The target is the Toprim domain of recombination protein RecR.

Target sequence: TLLCVVESPADVVAIEQTQIYSGRYFVLHGHLSPLDGIGPQEIGIPALLDRLRNETIKELIIATNATMEGKATAHYVANHIDHTKIKCSRIAHGVP

Starting minibinder sequence: MSLEEKLRRLYGEVKRSGTVEGRVYLIYLEDADGEPGVLQGGADEAAAKRAAAQFAEWLKGDIRVYSLDENGEDPEEIEFDRPQ

Predicted structure:
């Protein structure tokens, strides 16, 4: 099963409008931001990782925004999954 | 592009956001493709060092902190406590 990780509900709407993606979503509560006091727990990464361990997810698509913070969040998530079990892809979402 | 040119560009991006006045501390990282970026920027040196240490812990990347003056010039690398 495909799971797509986004930073906000608005991102789900944007991806749905392409009519290309038919999988499920996991909506984080933003992105990593130490200066704002926002770490992995604040944006729900532990819940994401628990879902990955407890469900048959074969492919994870990380579609956080194309900002540096979105890239950092994507990097963090990718570094905390079991790549022998889950194929991980990065799709930058957002305005260049 | 030289490091100084990269930092000046990124400084401009932080200043255009309107959130920082005076001397700026940039938390700098290059992505896997070698593209430079600023993870965050701010005016508080101690806060920037703590945030950089946190990003270094989370990302295991080569996180750096650079200080630029109020005109975006005279870059200086600032040491911070890196995780092991």
């Amino acid at each position: 099963t495909l799971l797509c990780v986004v930073e906000s509900p608005a991102d789900v709407v944007a991806i749905e409008q392409t009519q290309i993606y038919s999988g499920r979503y996991f909506v984080l509560h933003g992105h990593l931001s130490p200066l704002d006091g926002i770490g992995p727990q604040e944006i729900g990464i532990p819940a994401l990782l628990d879902r990955l361990r407890n469900e048959t997810i074969k492919e994870l698509i990380i579609a956080t925004n194309a900002t540096m913070e979105g890239k950092a969040t994507a990097h963090y998530v990718a570094n905390h999954i079991d790549h022998t079990k889950i194929k991980c892809s990065r799709i930058a979402h957002g305005v260049p | 592009m030289s490091l100084e040119e990269k930092l000046r560009r990124l400084y401009g991006e932080v200043k255009r956001s309107g959130t920082v006045e005076g001397r700026v501390y940039l938390i700098y990282l290059e992505d896997a493709d070698g593209e430079p970026g600023v993870l965050q920027g701010g005016a508080d040196e101690a806060a920037a060092k703590r945030a950089a240490a946190q990003f270094a812990e989370w990302l295991k990347g080569d996180i750096r902190v650079y200080s630029l003056d109020e005109n975006g010039e005279d870059p200086e690398e600032i040491e911070f406590d890196r995780p092991q």

All the structures and outcomes that follow are model-based predictions, untested by experiment.

Problem: Binder Leu59, in helix 2, lies against target Ala72, His75 and Tyr76 and makes a backbone hydrogen bond to His75. Would the L59F variant be expected to bind less well than the starting design?

Solution: Yes, weaker binding is predicted. The variant has no reliable pose, so its contacts are unknown, but an aromatic ring may be too bulky against this target helix. The starting design remains the current lead.

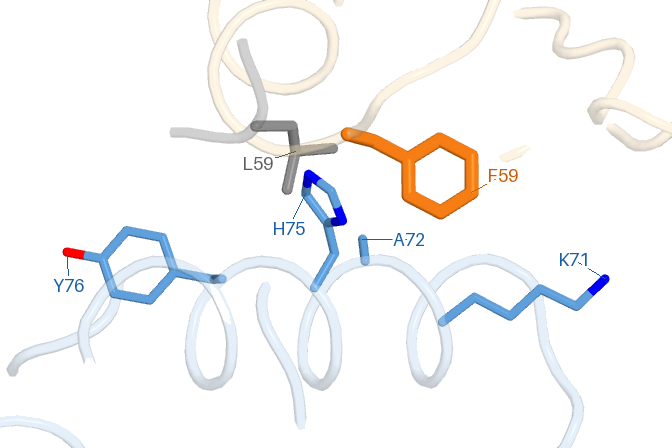
L59F is shown with the old side chain in gray, the new one in orange, and target Lys71, Ala72, His75 and Tyr76 in blue. In every panel, a dashed line is a polar contact in that particular model; the text goes by what most predictions agree on, which may be fewer bonds.

Problem: This step puts a smaller side chain at binder position 59, where leucine meets target Ala72, His75 and Tyr76. Does L59V favour or disfavour binding?

Solution: It is predicted to disfavour binding, so leucine stays. Again the pose is uncertain. Valine has less reach and suits helices less well, and the two edits together suggest that leucine's particular shape matters here.

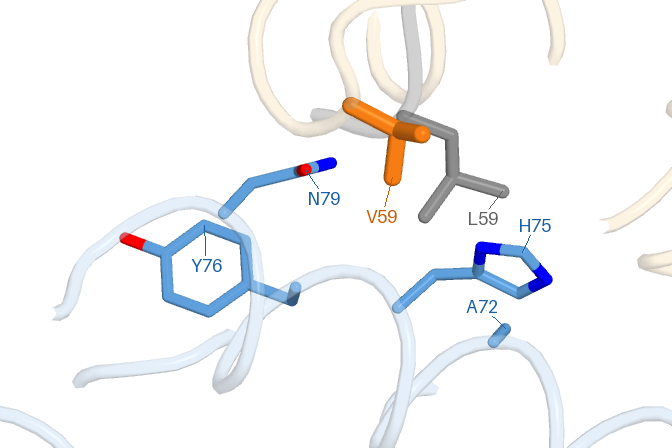
L59V is shown with target Ala72, His75, Tyr76 and Asn79.

Problem: Binder Val38, in strand 2, grazes target Met68, while the binder's loop residue Asn71 has no lasting contact. What is the verdict on V38L with N71D: tighter, looser, or the same binding?

Solution: Looser, by prediction, and neither edit is kept. The variant cannot be placed reliably, so contacts offer no explanation, and the effects of the two edits cannot be separated.

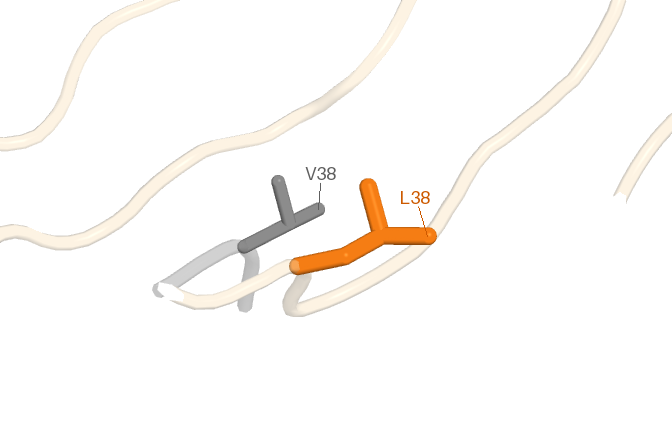
V38L is shown, with no target residue near enough to draw.

Problem: Binder Ala51, in helix 2, nestles against target Pro34 and Leu35. Does A51W impair binding?

Solution: Yes, modelled binding is impaired, and alanine is retained. No dependable pose emerges. A methyl group already reaches the target here, so there is probably too little room for tryptophan's double ring.

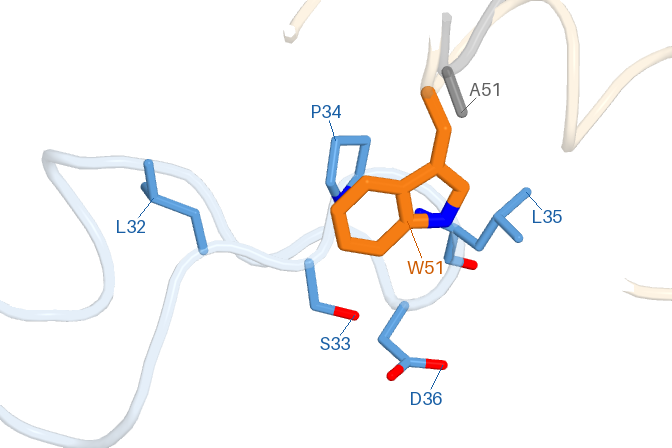
A51W is laid onto the earlier design's pose, with target residues including Ser33, Pro34 and Leu35.

Problem: Binder Gly42, in strand 2, and Gly61, in a loop, make no consistent contact with the target. What's the likely effect of G42T with G61E?

Solution: Likely a gain in predicted binding, and this variant becomes the current lead. Thr42 rests on target Leu35, while Glu61 lies against target His75 and hydrogen-bonds to it. Threonine offers a methyl group to a nonpolar neighbour, and glutamate offers an acceptor to the histidine ring. Either or both may account for the gain.

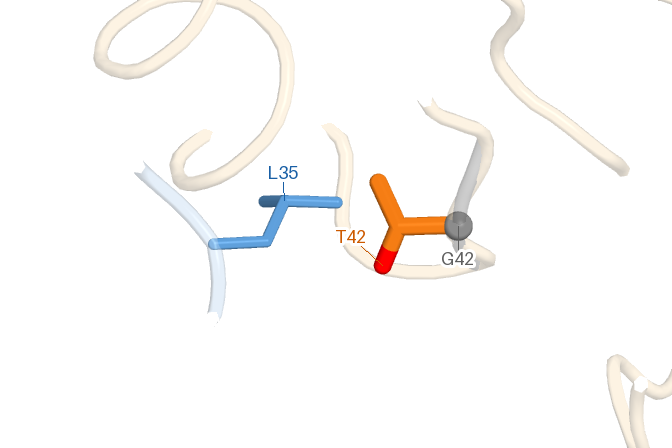
G42T is shown with target Leu35.

Problem: In the current lead, binder Ala51 meets target Pro34 and Leu35, and binder Leu59 meets target Ala72 and His75, with a backbone hydrogen bond to the latter. What is the impact of A51T with L59G on binding strength?

Solution: Computed binding strength decreases sharply, and both edits are dropped. The pose is unresolved. Glycine removes a nonpolar side chain and may loosen helix 2, while threonine may crowd a snug site, but neither can be singled out.

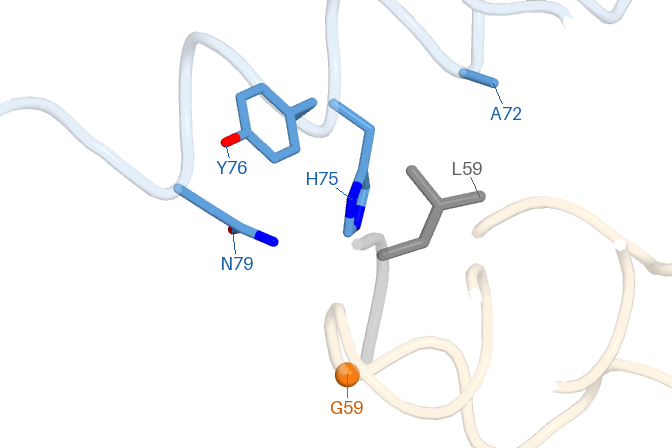
L59G is laid onto the earlier design's pose, with target Ala72, His75, Tyr76 and Asn79.

Problem: Binder Gly37, in strand 2, only brushes target Met68. Would the G37N variant be expected to bind less well than the current lead?

Solution: Yes, weaker binding is predicted, and the edit is set aside. Asn37 finds no regular partner, and binder Glu61 loses its hydrogen bond to target His75. The polar amide seems to disturb the fit without offering anything in return.

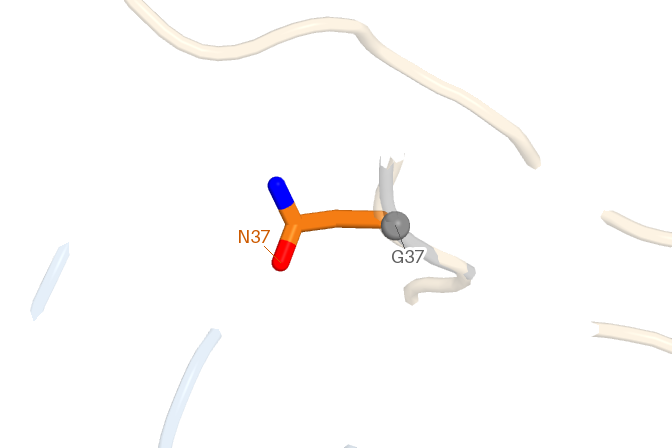
G37N is shown with the old binder laid onto the new pose and no target residue near enough to draw.

Problem: This step returns to binder Val38 and its faint contact with target Met68. Does V38W favour or disfavour binding?

Solution: It disfavours binding in the prediction, so valine stays. Despite its size, Trp38 still only skims target Met68. The contacts do not explain the loss, though valine may simply suit the strand better.

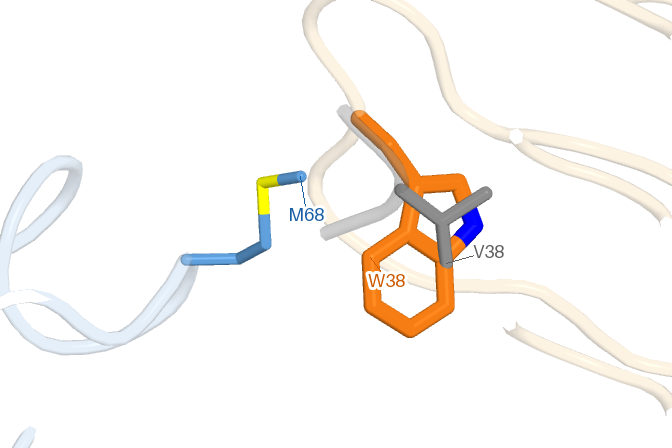
V38W is shown with target Met68.

Problem: Binder Trp58, in helix 2, sits among target Leu32, Pro34, Gly39, Pro40 and Tyr76. What is the verdict on W58F: tighter, looser, or the same?

Solution: Much looser, as modelled, and the current lead stands. Phe58 keeps the other neighbours but no longer reaches target Leu32, and binder Gln40 stops packing against target Ser33. Being aromatic is apparently not enough, since the site seems to need tryptophan's full breadth.

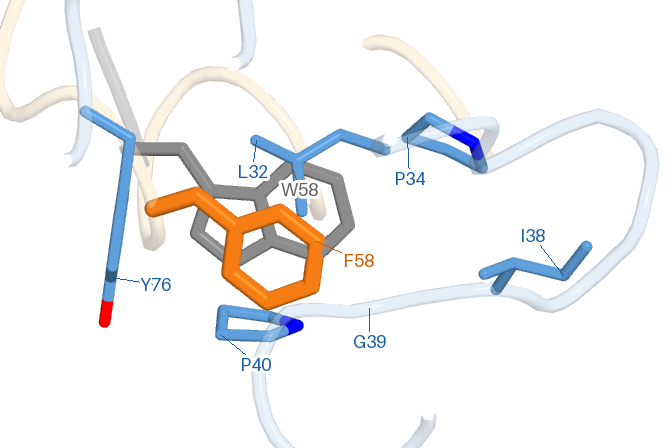
W58F is shown with target Leu32, Pro34, Ile38, Gly39, Pro40 and Tyr76.

Problem: Binder position 37 is still glycine, in marginal contact with target Met68. Does G37L impair binding?

Solution: No, it greatly improves predicted binding and joins the current lead. Leu37 presses against target Lys71 and His75. Elsewhere, binder Glu13 gains a salt bridge to target Lys71, and binder Leu29 and Val38 settle against target His75 and Met68, respectively. Binder Leu39, Ala51 and Leu59 give up their respective contacts with target Met68, Pro34 and Ala72. Leucine probably covers the lysine's hydrocarbon stem and the histidine ring in a way that the similarly sized but polar asparagine does not. The wider rearrangement may also contribute.

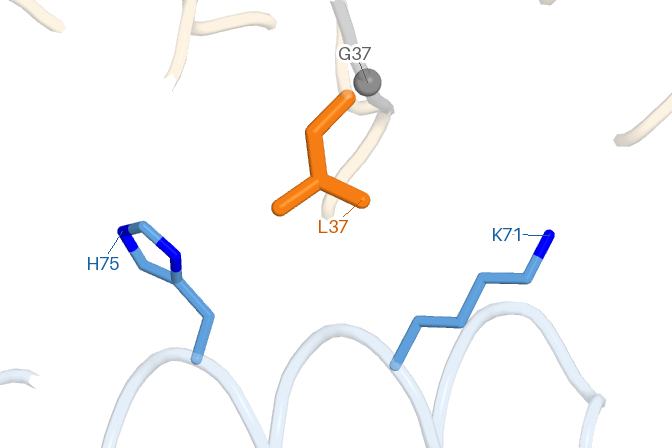
G37L is shown with target Lys71 and His75, the old binder laid onto the new pose.

Problem: Binder Ser17, in helix 1, has no persistent contact with the target. What's the likely effect of S17E?

Solution: Likely no real change in predicted binding, so the edit is not carried forward. Glu17 reaches target Thr67 and Met68 and hydrogen-bonds to the Met68 backbone, but it also comes close to target Glu69. Repulsion between the two negative charges may cancel the benefit of the added contacts.

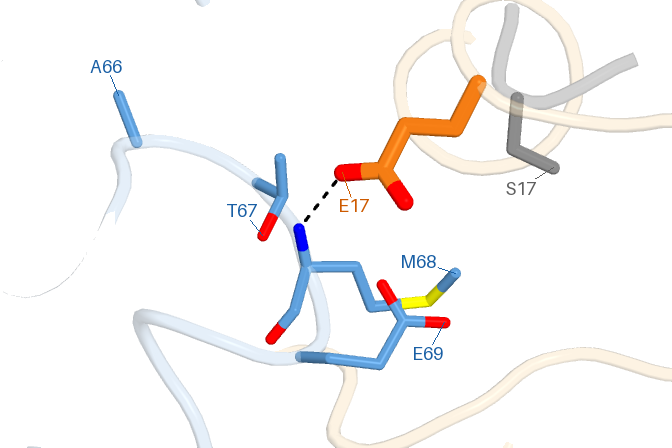
S17E is shown with target Ala66, Thr67, Met68 and Glu69.

Problem: Binder Gly41, in strand 2, is just within reach of target Leu35 and Met68. What is the impact of G41A on binding strength?

Solution: Computed binding strength increases, and the variant becomes the current lead. Ala41 tucks against target Met68. Binder Gln40 now touches and hydrogen-bonds to target Glu69, and binder Ala51 regains target Pro34. The salt bridge from binder Glu13 to target Lys71 disappears, as does a backbone hydrogen bond from binder Trp58 to target His80. The added methyl plausibly fills a small gap and steadies the strand.

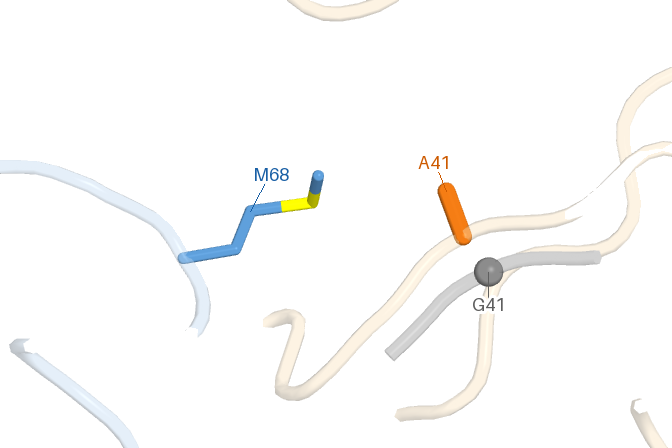
G41A is shown with target Met68.

Problem: Binder Gln40, in strand 2, lies against target Ser33, Leu35 and Glu69, hydrogen-bonding to Ser33, Glu69 and the Leu35 backbone. Would the Q40D variant be expected to bind less well than the current lead?

Solution: Yes, far weaker binding is predicted, and glutamine stays. Asp40 still touches target Leu35, but it loses the hydrogen bonds and puts a negative charge near target Glu69. Shorter reach, the lack of a side-chain donor and charge repulsion probably all play a part.

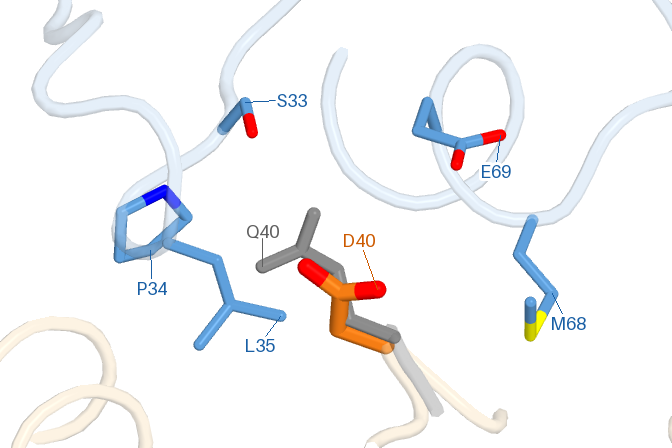
Q40D is shown with target Ser33, Pro34, Leu35, Met68 and Glu69.

Problem: This step also replaces binder Gln40, the hydrogen-bond partner of target Ser33, Leu35 and Glu69. Does Q40H favour or disfavour binding?

Solution: It is expected to disfavour binding and is not kept. His40 retains only the packing against target Leu35, while binder Val14 and Thr42 lose touch with target Met68 and Leu35, respectively. The rigid ring apparently cannot reproduce glutamine's hydrogen bonds. The loss is milder than with aspartate, perhaps because histidine brings no negative charge.

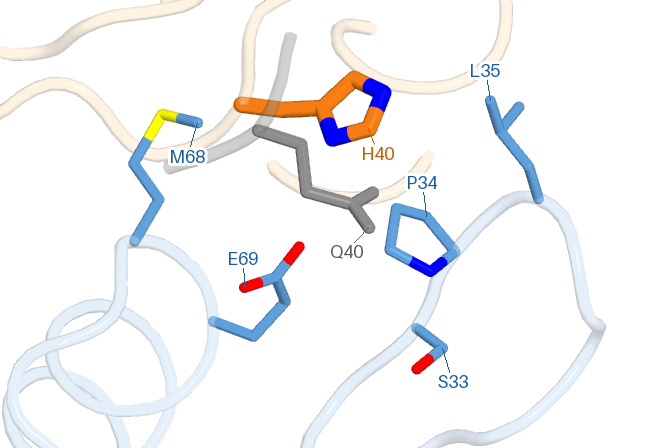
Q40H is shown with target Ser33, Pro34, Leu35, Met68 and Glu69.

Problem: Binder Leu29, in strand 1, rests against target His75. What is the verdict on L29M: tighter, looser, or the same?

Solution: Much looser, by prediction, so leucine remains. Met29 still meets target His75, but binder Leu37 loses that histidine and binder Val14 loses target Met68. Branched leucine may brace the surrounding packing better than flexible methionine does.

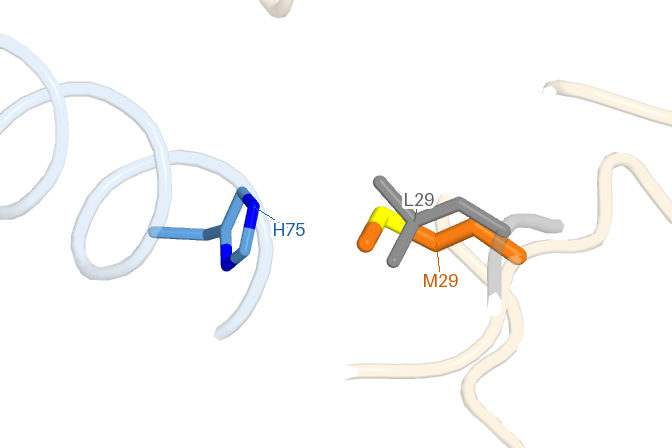
L29M is shown with target His75.

Problem: Binder Val38 now leans on target Met68, and binder Trp58 still spans target Leu32, Pro34, Gly39, Pro40 and Tyr76. Does V38M with W58L impair binding?

Solution: Yes, modelled binding is severely impaired, and neither edit is kept. Met38 still touches target Met68, but Leu58 holds only target Pro40 and Tyr76. Binder Val14 and Ala41 lose target Met68, and binder Phe55 loses target Ala72. An underfilled site at position 58 would agree with the W58F result, although this step isolates neither edit.

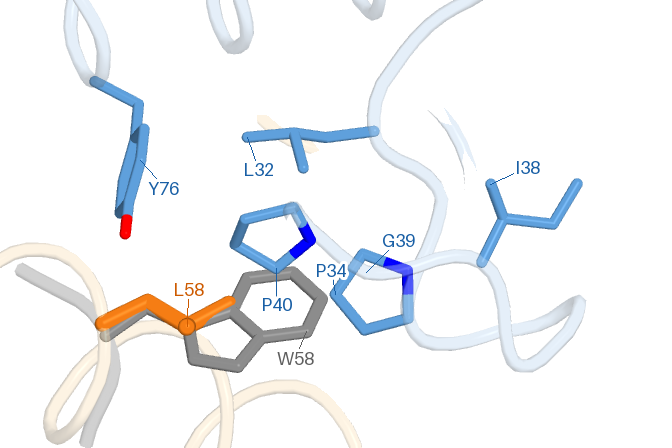
W58L is shown with target Leu32, Pro34, Ile38, Gly39, Pro40 and Tyr76.

The best design of the series carries G37L, G41A, G42T and G61E. Its interface is modelled with confidence, and it is predicted to bind far better than the starting design.

Final sequence: MSLEEKLRRLYGEVKRSGTVEGRVYLIYLEDADGEPLVLQATADEAAAKRAAAQFAEWLKEDIRVYSLDENGEDPEEIEFDRPQ

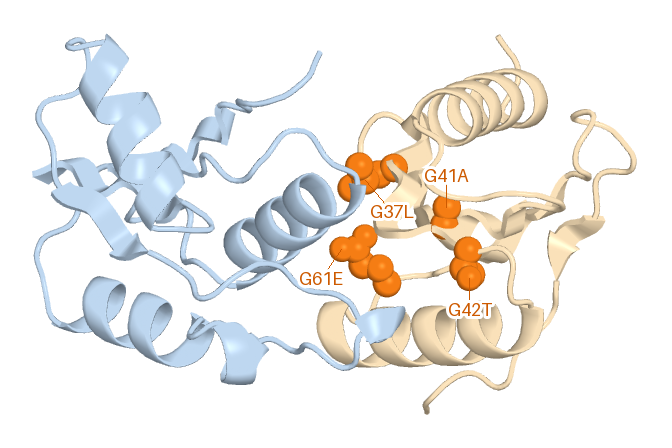
The final complex is shown with the target in pale blue, the binder in pale orange, and the side chains that differ from the start as orange spheres.

What, then, does this target want from a binder? The predictions favour a largely nonpolar face built from helix 2 and strand 2. On the helix, they favour a broad tryptophan at position 58, reaching from target Leu32 and Pro34 to Pro40 and Tyr76, with leucine at 59 and a small alanine at 51. On the strands, they favour leucines at 29 and 37 against target His75, alanine at 41 against target Met68, and valine at 38. The polar anchor is binder Gln40, whose long, neutral side chain hydrogen-bonds to target Ser33, Glu69 and the Leu35 backbone. Binder Thr42 and Glu61, reaching target Leu35 and His75 respectively, are favoured as a pair.

The predictions argue against shrinking binder Trp58, putting tryptophan at 38 or 51, or placing asparagine at 37. They also discourage seemingly mild swaps of leucine, whether for methionine at 29 or for phenylalanine or valine at 59. Near target Glu69, they favour keeping glutamine's hydrogen bonds and avoiding added negative charge.